# Design review: a minibinder against a Sporosarcina ferritin-like protein

The target is a ferritin-like domain-containing protein from Sporosarcina.

Target sequence: MFVSTLKQAIHDEYQAYFFYKSLYEQLKEPMWKDFVRHAYEDEKSHYEMFQQLHYMLTGSFVPNPKRPIPCYDAKQCVQKALVDELESIETYKEMLLTIPFEEAYNPLFIALHDEMEHAIRMSTIYNALP

Starting binder, 79 residues: SIFEELLQQMKEVLKFIQDNPQLSSADLRALAQILIILGFNVLEEADEDEPEGQRINKEVEEVLEEAGKAVKEIIAANQ

In silico complex, binder last:
Amino acid sequence: MFVSTLKQAIHDEYQAYFFYKSLYEQLKEPMWKDFVRHAYEDEKSHYEMFQQLHYMLTGSFVPNPKRPIPCYDAKQCVQKALVDELESIETYKEMLLTIPFEEAYNPLFIALHDEMEHAIRMSTIYNALP
Amino acid sequence: SIFEELLQQMKEVLKFIQDNPQLSSADLRALAQILIILGFNVLEEADEDEPEGQRINKEVEEVLEEAGKAVKEIIAANQ
Repeated sequence: MFVSTLKQAIHDEYQAYFFYKSLYEQLKEPMWKDFVRHAYEDEKSHYEMFQQLHYMLTGSFVPNPKRPIPCYDAKQCVQKALVDELESIETYKEMLLTIPFEEAYNPLFIALHDEMEHAIRMSTIYNALP
Repeated sequence: SIFEELLQQMKEVLKFIQDNPQLSSADLRALAQILIILGFNVLEEADEDEPEGQRINKEVEEVLEEAGKAVKEIIAANQ
């Protein structure tokens, strides 16, 4: 159901935000830090858009989950982030194809393409790290 | 503190919604967006493992819940 998937997406965006914030602290190269900053700023925006969408559908906001386990090893975390981004791409593509009303289109289109950019950025960082 | 200032702003938005049943759907959506942004800004800085952080998070969630009730009532009254 679209609403239950949207709830999970809100939870995932919340956790991704804090995960990327912790990954930011584990990186030293300014370019990689900038890639990760861009990612967590996008995740915050996605969270806000999806909560607004959930609010429009149901009249309520989704309670937040527990924060993720922080990142402690840059390369392992970049790999996990890449895998999670690839999964999000598939989920958001499926949600976009099944939207229940037109206001859902723009948030999902933006999030889908942002997650594709994040996957590219994480893949680049992964291959650059020792 | 910055948490108390942001939380107070959220409570003022809630009161504004509650006091203005004539708000349009567009106005209500805009106010809801403001509450979501303010709420996340409070939540992202709160330490969920500390009692003060837990209290702040609970208050944010309570304000959002009350706002949702108020908006539902306004929409229902205007249908």

The target site combines helical residues (Y14, Y17, F18, K44, Y47, E48, Q51, Q52, Y55, M56 and T58) with loop residues (G59, S60, F61, P63, N64 and R67). All structures and effects on binding here are computed, not measured. Each mutant is built on and compared with the parent sequence, meaning the best design so far.

## 1. I36K

I36K is predicted to impair binding severely. In the binder's helix 2, I36 rests against target E48, Q51, Q52 and F61, whereas the lysine mutant cannot be placed reliably. A charge probably suits this packed position poorly, even with a target glutamate nearby.

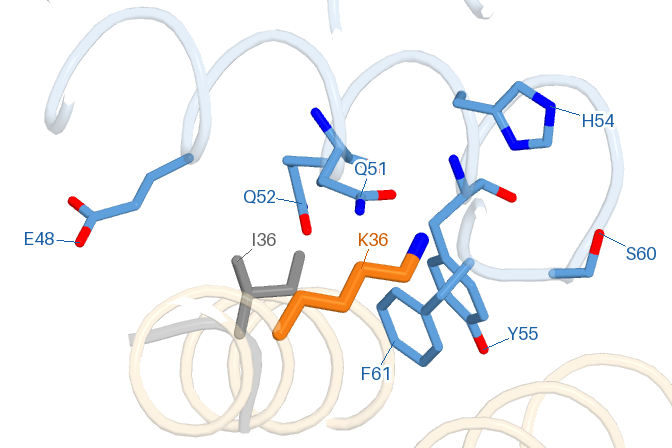
I36K laid onto the parent's pose near target E48, Q51, Q52 and F61, with the old side chain gray, the new one orange and target residues blue. Here and below, any dashes link polar atoms that lie close in one sampled model; the text follows the consensus of the predictions, so the two can differ.

## 2. R29W and E48Q

Together, R29W and E48Q make predicted binding much worse. Binder R29, in helix 2, touches target M56 and hydrogen-bonds through its backbone to Q52, while the binder's loop residue E48 bonds to the backbone of target R67. The mutant's placement is uncertain, and neither replacement can be blamed alone.

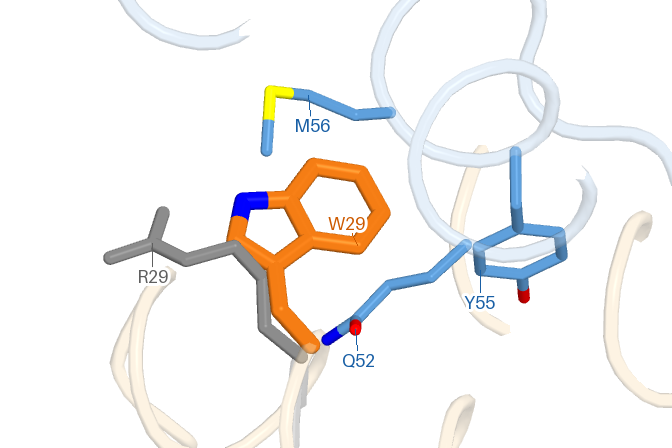
R29W beside target Q52, Y55 and M56.

## 3. Q33H and F40Y

The computed outcome for Q33H with F40Y, both in helix 2, is a large loss. Binder Q33 only grazes target Q52, but F40 sits among target Y14, Y17, K44 and Y47. An added hydroxyl may fit badly there, although without a dependable model the histidine remains a suspect too.

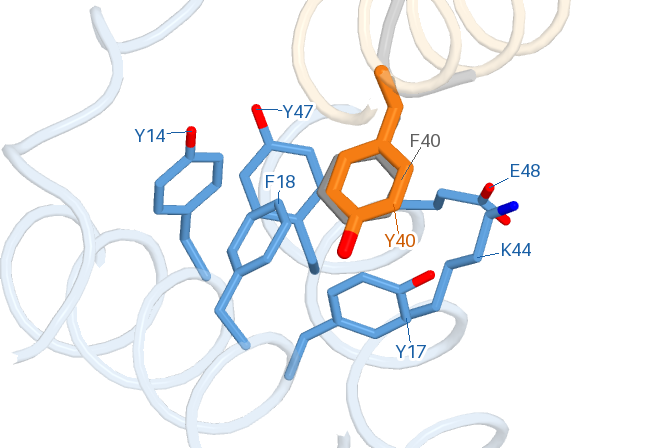
F40Y among target Y14, Y17, K44 and Y47.

## 4. E48W

Once E48W is made, predicted binding stays about level. Tryptophan still lies against target R67 but gives up the glutamate's hydrogen bond to that residue's backbone, and binder F40 loses touch with target Y14. The loop hydrogen bond appears dispensable. The parent sequence keeps E48.

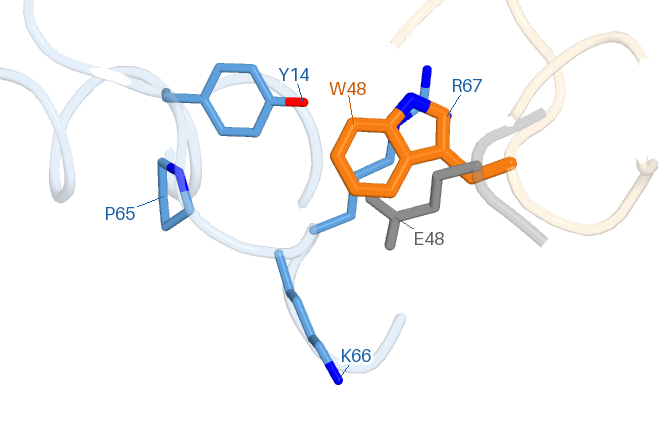
E48W near target P65, K66 and R67.

## 5. L43Q, E61S and A67L

For L43Q, E61S and A67L, the prediction is severe impairment. Binder L43, in helix 2, bonds through its backbone to target R67. In helix 3, E61 skims target P63 and N64, and A67 skims target Y55. No convincing complex emerges, and these contacts do not explain so large a drop.

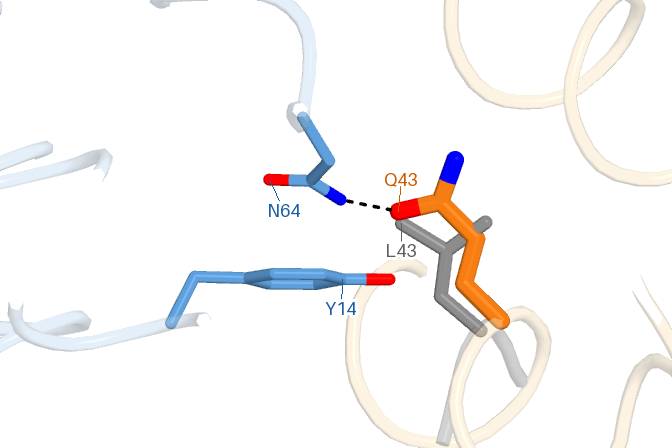
L43Q beside target Y14 and N64.

## 6. L43S and L64I

L43S and L64I make the binder a worse predicted partner, with no clear binding position. Serine could in principle keep the backbone bond to target R67, but it removes nonpolar bulk. Isoleucine reshapes the helix 3 side chain that meets target F61. Either change could be responsible.

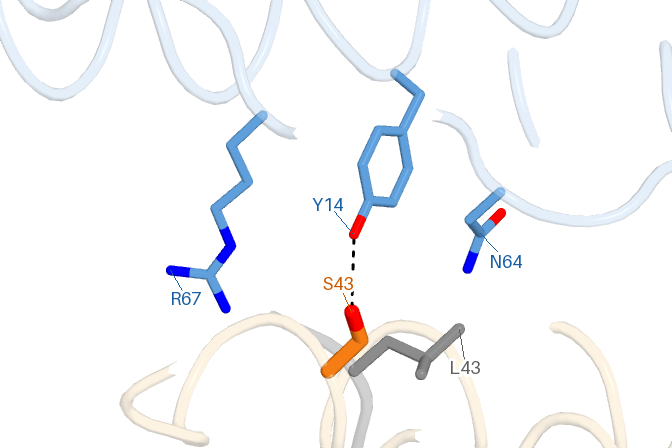
L43S near target Y14, N64 and R67.

## 7. E44Y, A46Y and K72Q

Against the parent sequence, E44Y, A46Y and K72Q give a computed loss. Binder E44, in helix 2, forms a salt bridge with target K44 and a hydrogen bond with Y17. Binder A46 bonds through its backbone to target R67, and binder K72 touches target G59. Removing the salt bridge is a plausible cause, but the mutant has no trustworthy model to check.

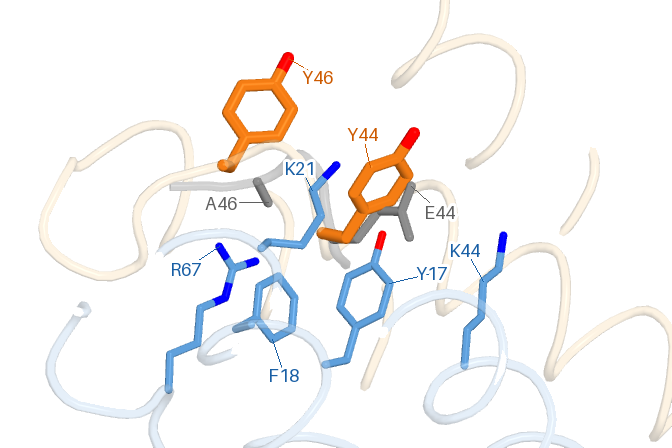
E44Y and A46Y with target Y17, F18, K44 and R67.

## 8. I36N and L64V

With I36N and L64V in place, the modelled interaction is badly undermined and its geometry is unresolved. Both original side chains lean on target F61. Making one polar and shortening the other probably strips nonpolar cover from that ring.

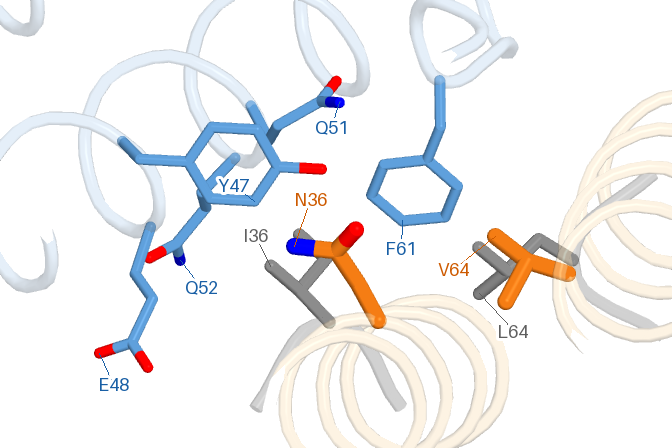
I36N and L64V around target Q51, Q52 and F61.

## 9. E61L

E61L is expected to impair binding. This helix 3 glutamate only brushes target P63 and N64, yet the leucine mutant lacks a reliable placement. Such light contact does not explain the result, though a polar side chain may better suit the edge of the target loop.

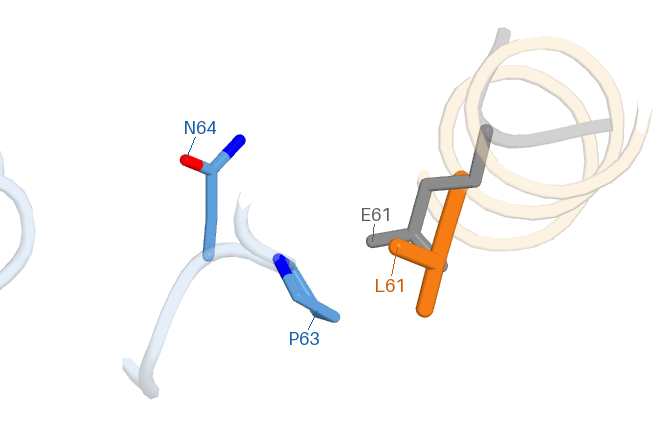
E61L next to target P63 and N64.

## 10. E48D and K72L

E48D and K72L leave predicted binding essentially unchanged. Binder D48 stays against target R67 without the hydrogen bond, and L72, in helix 3, meets target G59 as lysine does. Retained packing may be enough in this background. Neither replacement is carried forward.

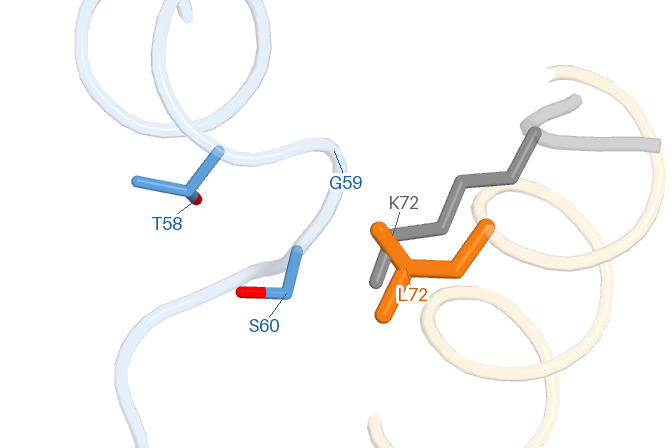
K72L beside target T58, G59 and S60.

## 11. F40D and E44F

The predicted result of F40D with E44F is a heavy loss, with no credible bound arrangement. Aspartate puts a charge where a ring lies among target Y14, Y17 and Y47, while phenylalanine removes the partner for target K44. The site seems to care where the ring and the acid each sit.

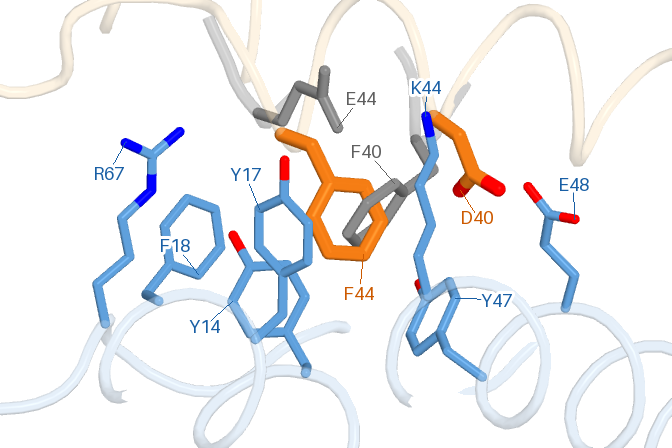
F40D and E44F facing target Y14, Y17, F18, K44 and Y47.

## 12. V71S

Once V71S is made, the modelled interaction is greatly strengthened. Valine in helix 3 simply rests against target Y55. Serine keeps that contact and adds a hydrogen bond, suggesting that a small polar group better complements the tyrosine. This mutant becomes the parent sequence.

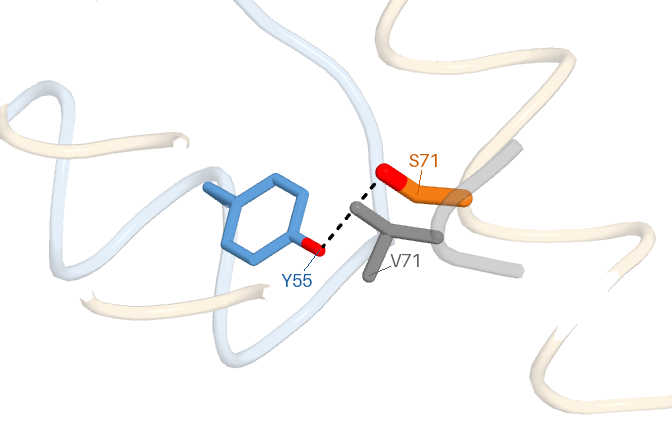
V71S beside target Y55.

## 13. I36E and F40L

I36E with F40L brings severe predicted impairment and no dependable complex. Glutamate replaces a nonpolar contact with target F61 and may repel target E48. Leucine removes the flat ring lying against target Y14, Y17, F18, K44 and Y47. Their separate costs are unknown.

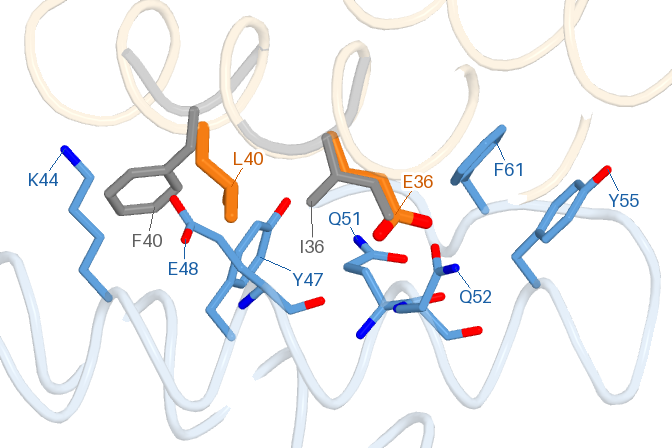
I36E and F40L laid onto the parent's pose near target K44, Y47, E48 and F61.

## 14. R29N, A32N and F40E

R29N, A32N and F40E make computed binding far worse, leaving the binder's position in doubt. Binder A32, in helix 2, fits against target Y55 and F61, where asparagine may be too large or polar. F40E brings an acid to the target's tyrosines, and R29N shortens the side chain reaching target M56. No single cause is isolated.

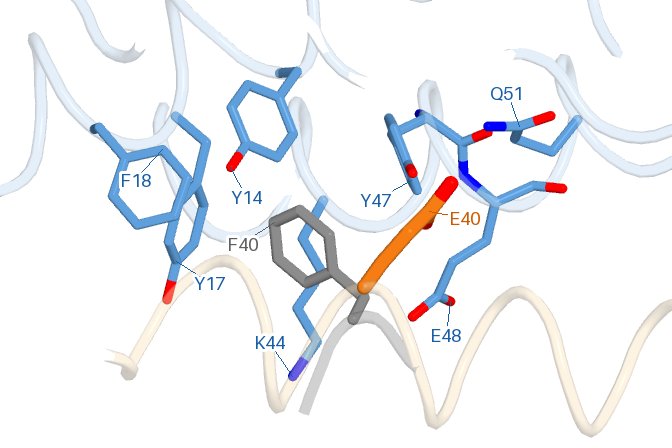
F40E laid onto the parent's pose among target Y14, Y17, K44 and Y47.

## 15. R29K and L43F

Relative to the parent sequence, R29K with L43F is a predicted gain. Binder K29 preserves the contacts with target Q52 and M56. F43 keeps the backbone bond to target R67 and adds packing against Y14 and N64, which may account for the benefit. The hydrogen bonds from binder E48 to target R67 and binder S71 to target Y55 disappear, so neither seems essential. Both replacements are kept.

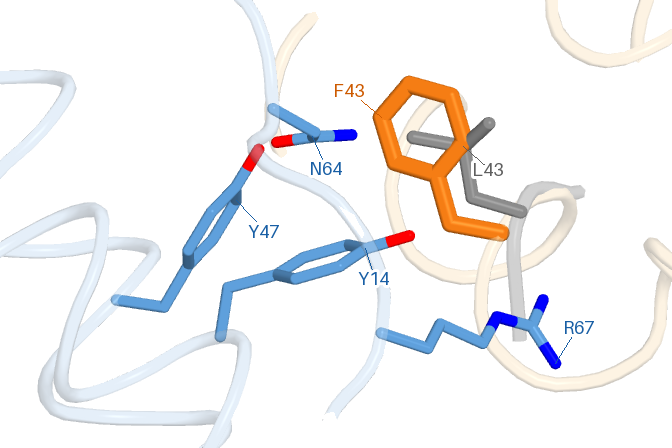
L43F among target Y14, Y47, N64 and R67.

## 16. K29N and K72R

After K29N and K72R, the computed interaction is stronger. Binder N29 releases target M56 but retains its backbone bond to Q52, which the backbone of binder Q33 now also engages. R72 stays against target G59 and hydrogen-bonds to its backbone, replacing lysine's bond to target S60. These polar changes may outweigh the lost packing, including that of binder F43 on target Y14. Both replacements enter the parent sequence.

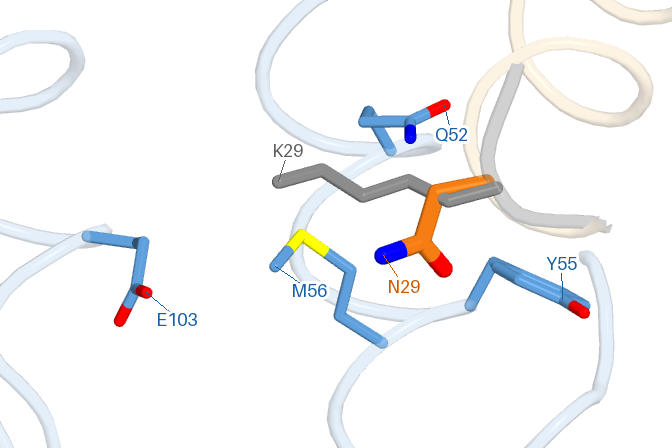
K29N near target Q52, Y55 and M56.

## 17. L28V and R72L

L28V with R72L is predicted to impair binding sharply. In helix 2, V28 loses leucine's faint contact with target Y55. Binder L72 still touches target G59 but cannot hydrogen-bond through its side chain. Elsewhere, binder A32 leaves target F61, and binder E61 loses its bonds to target N64. Since mutant 10 tolerates L72, the cost may reflect an advantage specific to arginine, the valine, or the changed background.

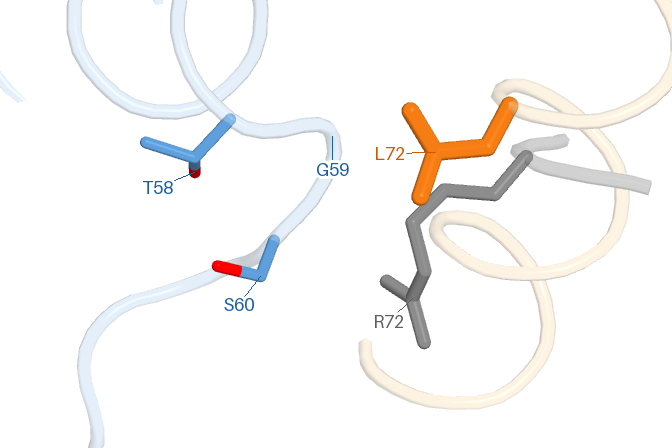
R72L beside target T58, G59 and S60.

## 18. A46V

A46V makes little difference to predicted binding. This binder loop residue bonds to target R67 through its backbone both before and after, which probably explains why the extra bulk matters little. The parent sequence retains alanine.

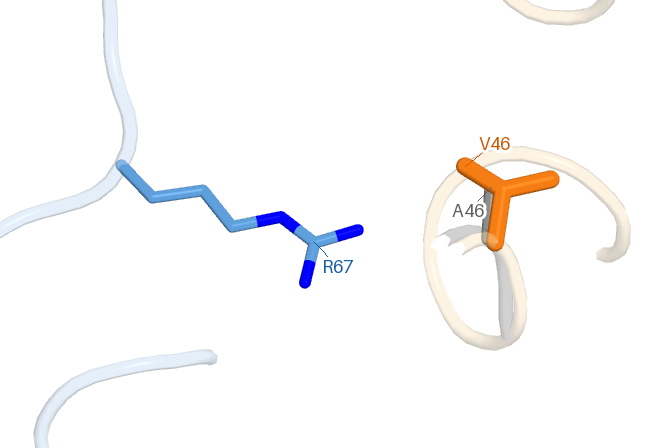
A46V next to target R67.

## 19. F3A, I37K and A46I

The computed outcome for F3A, I37K and A46I is a gain. In helix 2, K37 turns a marginal contact with target E48 into a salt bridge. Binder I46 keeps the backbone bond to target R67, and position 3, in helix 1, has no lasting target contact in either form.

Packing appears between binder F43 and target Y14, binder E44 and target K44, and binder E61 and target P63. Binder F40 leaves target Y14, and E61 loses its bond to the side chain of target N64. The salt bridge is an attractive explanation, but it is not tested alone. All three replacements are kept.

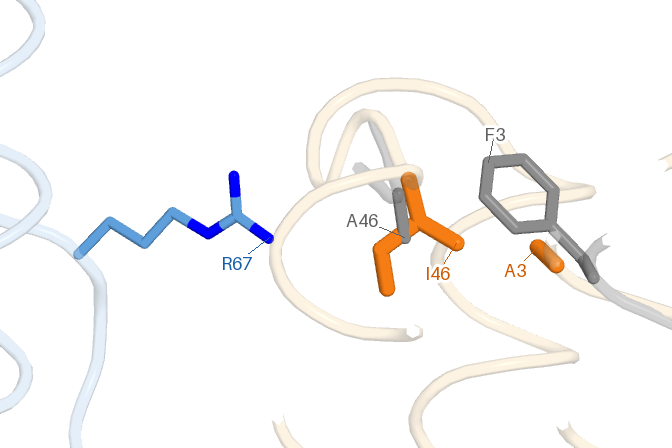
A46I and F3A, with target R67.

## The best design

Mutant 19 ranks highest, with a confidently modelled interface and far better predicted binding than the start. It differs from the starting binder by F3A, R29N, I37K, L43F, A46I, V71S and K72R.

Final sequence: SIAEELLQQMKEVLKFIQDNPQLSSADLNALAQILIKLGFNVFEEIDEDEPEGQRINKEVEEVLEEAGKASREIIAANQ

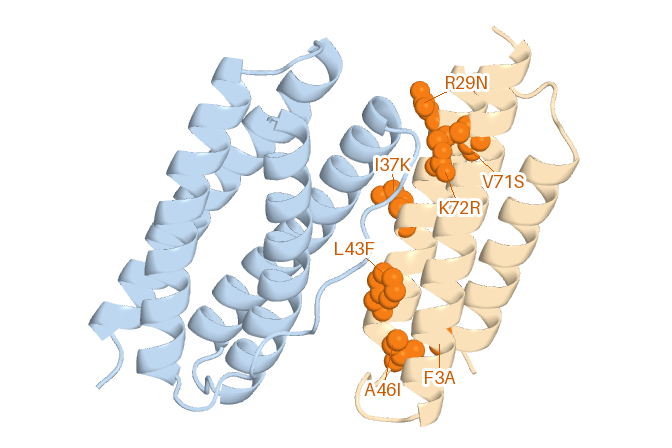
The whole final complex, with the target pale blue, the binder pale orange and side chains that differ from the start as orange spheres.

## What this target wants from a binder

The predictions favor a nonpolar center built on binder helix 2: a small A32 against target Y55 and F61, an aliphatic I36 against target F61, and phenylalanines at 40 and 43 among the target's tyrosines. Binder L64 adds cover for target F61 from helix 3.

Around that center, the favored designs use polar partners. Binder E44 pairs with target K44 and Y17, binder K37 with target E48, and binder E61 and R72 with the target backbone at N64 and G59, respectively. Serine at binder position 71, facing target Y55, is the only improvement shown by a single replacement. The binder loop beside target R67 is more permissive, accepting valine or isoleucine at 46 and aspartate or tryptophan at 48.

The clearest things to avoid are lysine at binder position 36 and leucine at 61, each predicted to weaken binding on its own. Every other mutant that alters binder I36, F40, E44 or L64, or makes position 43 polar, also fares worse, although that evidence comes from combined replacements.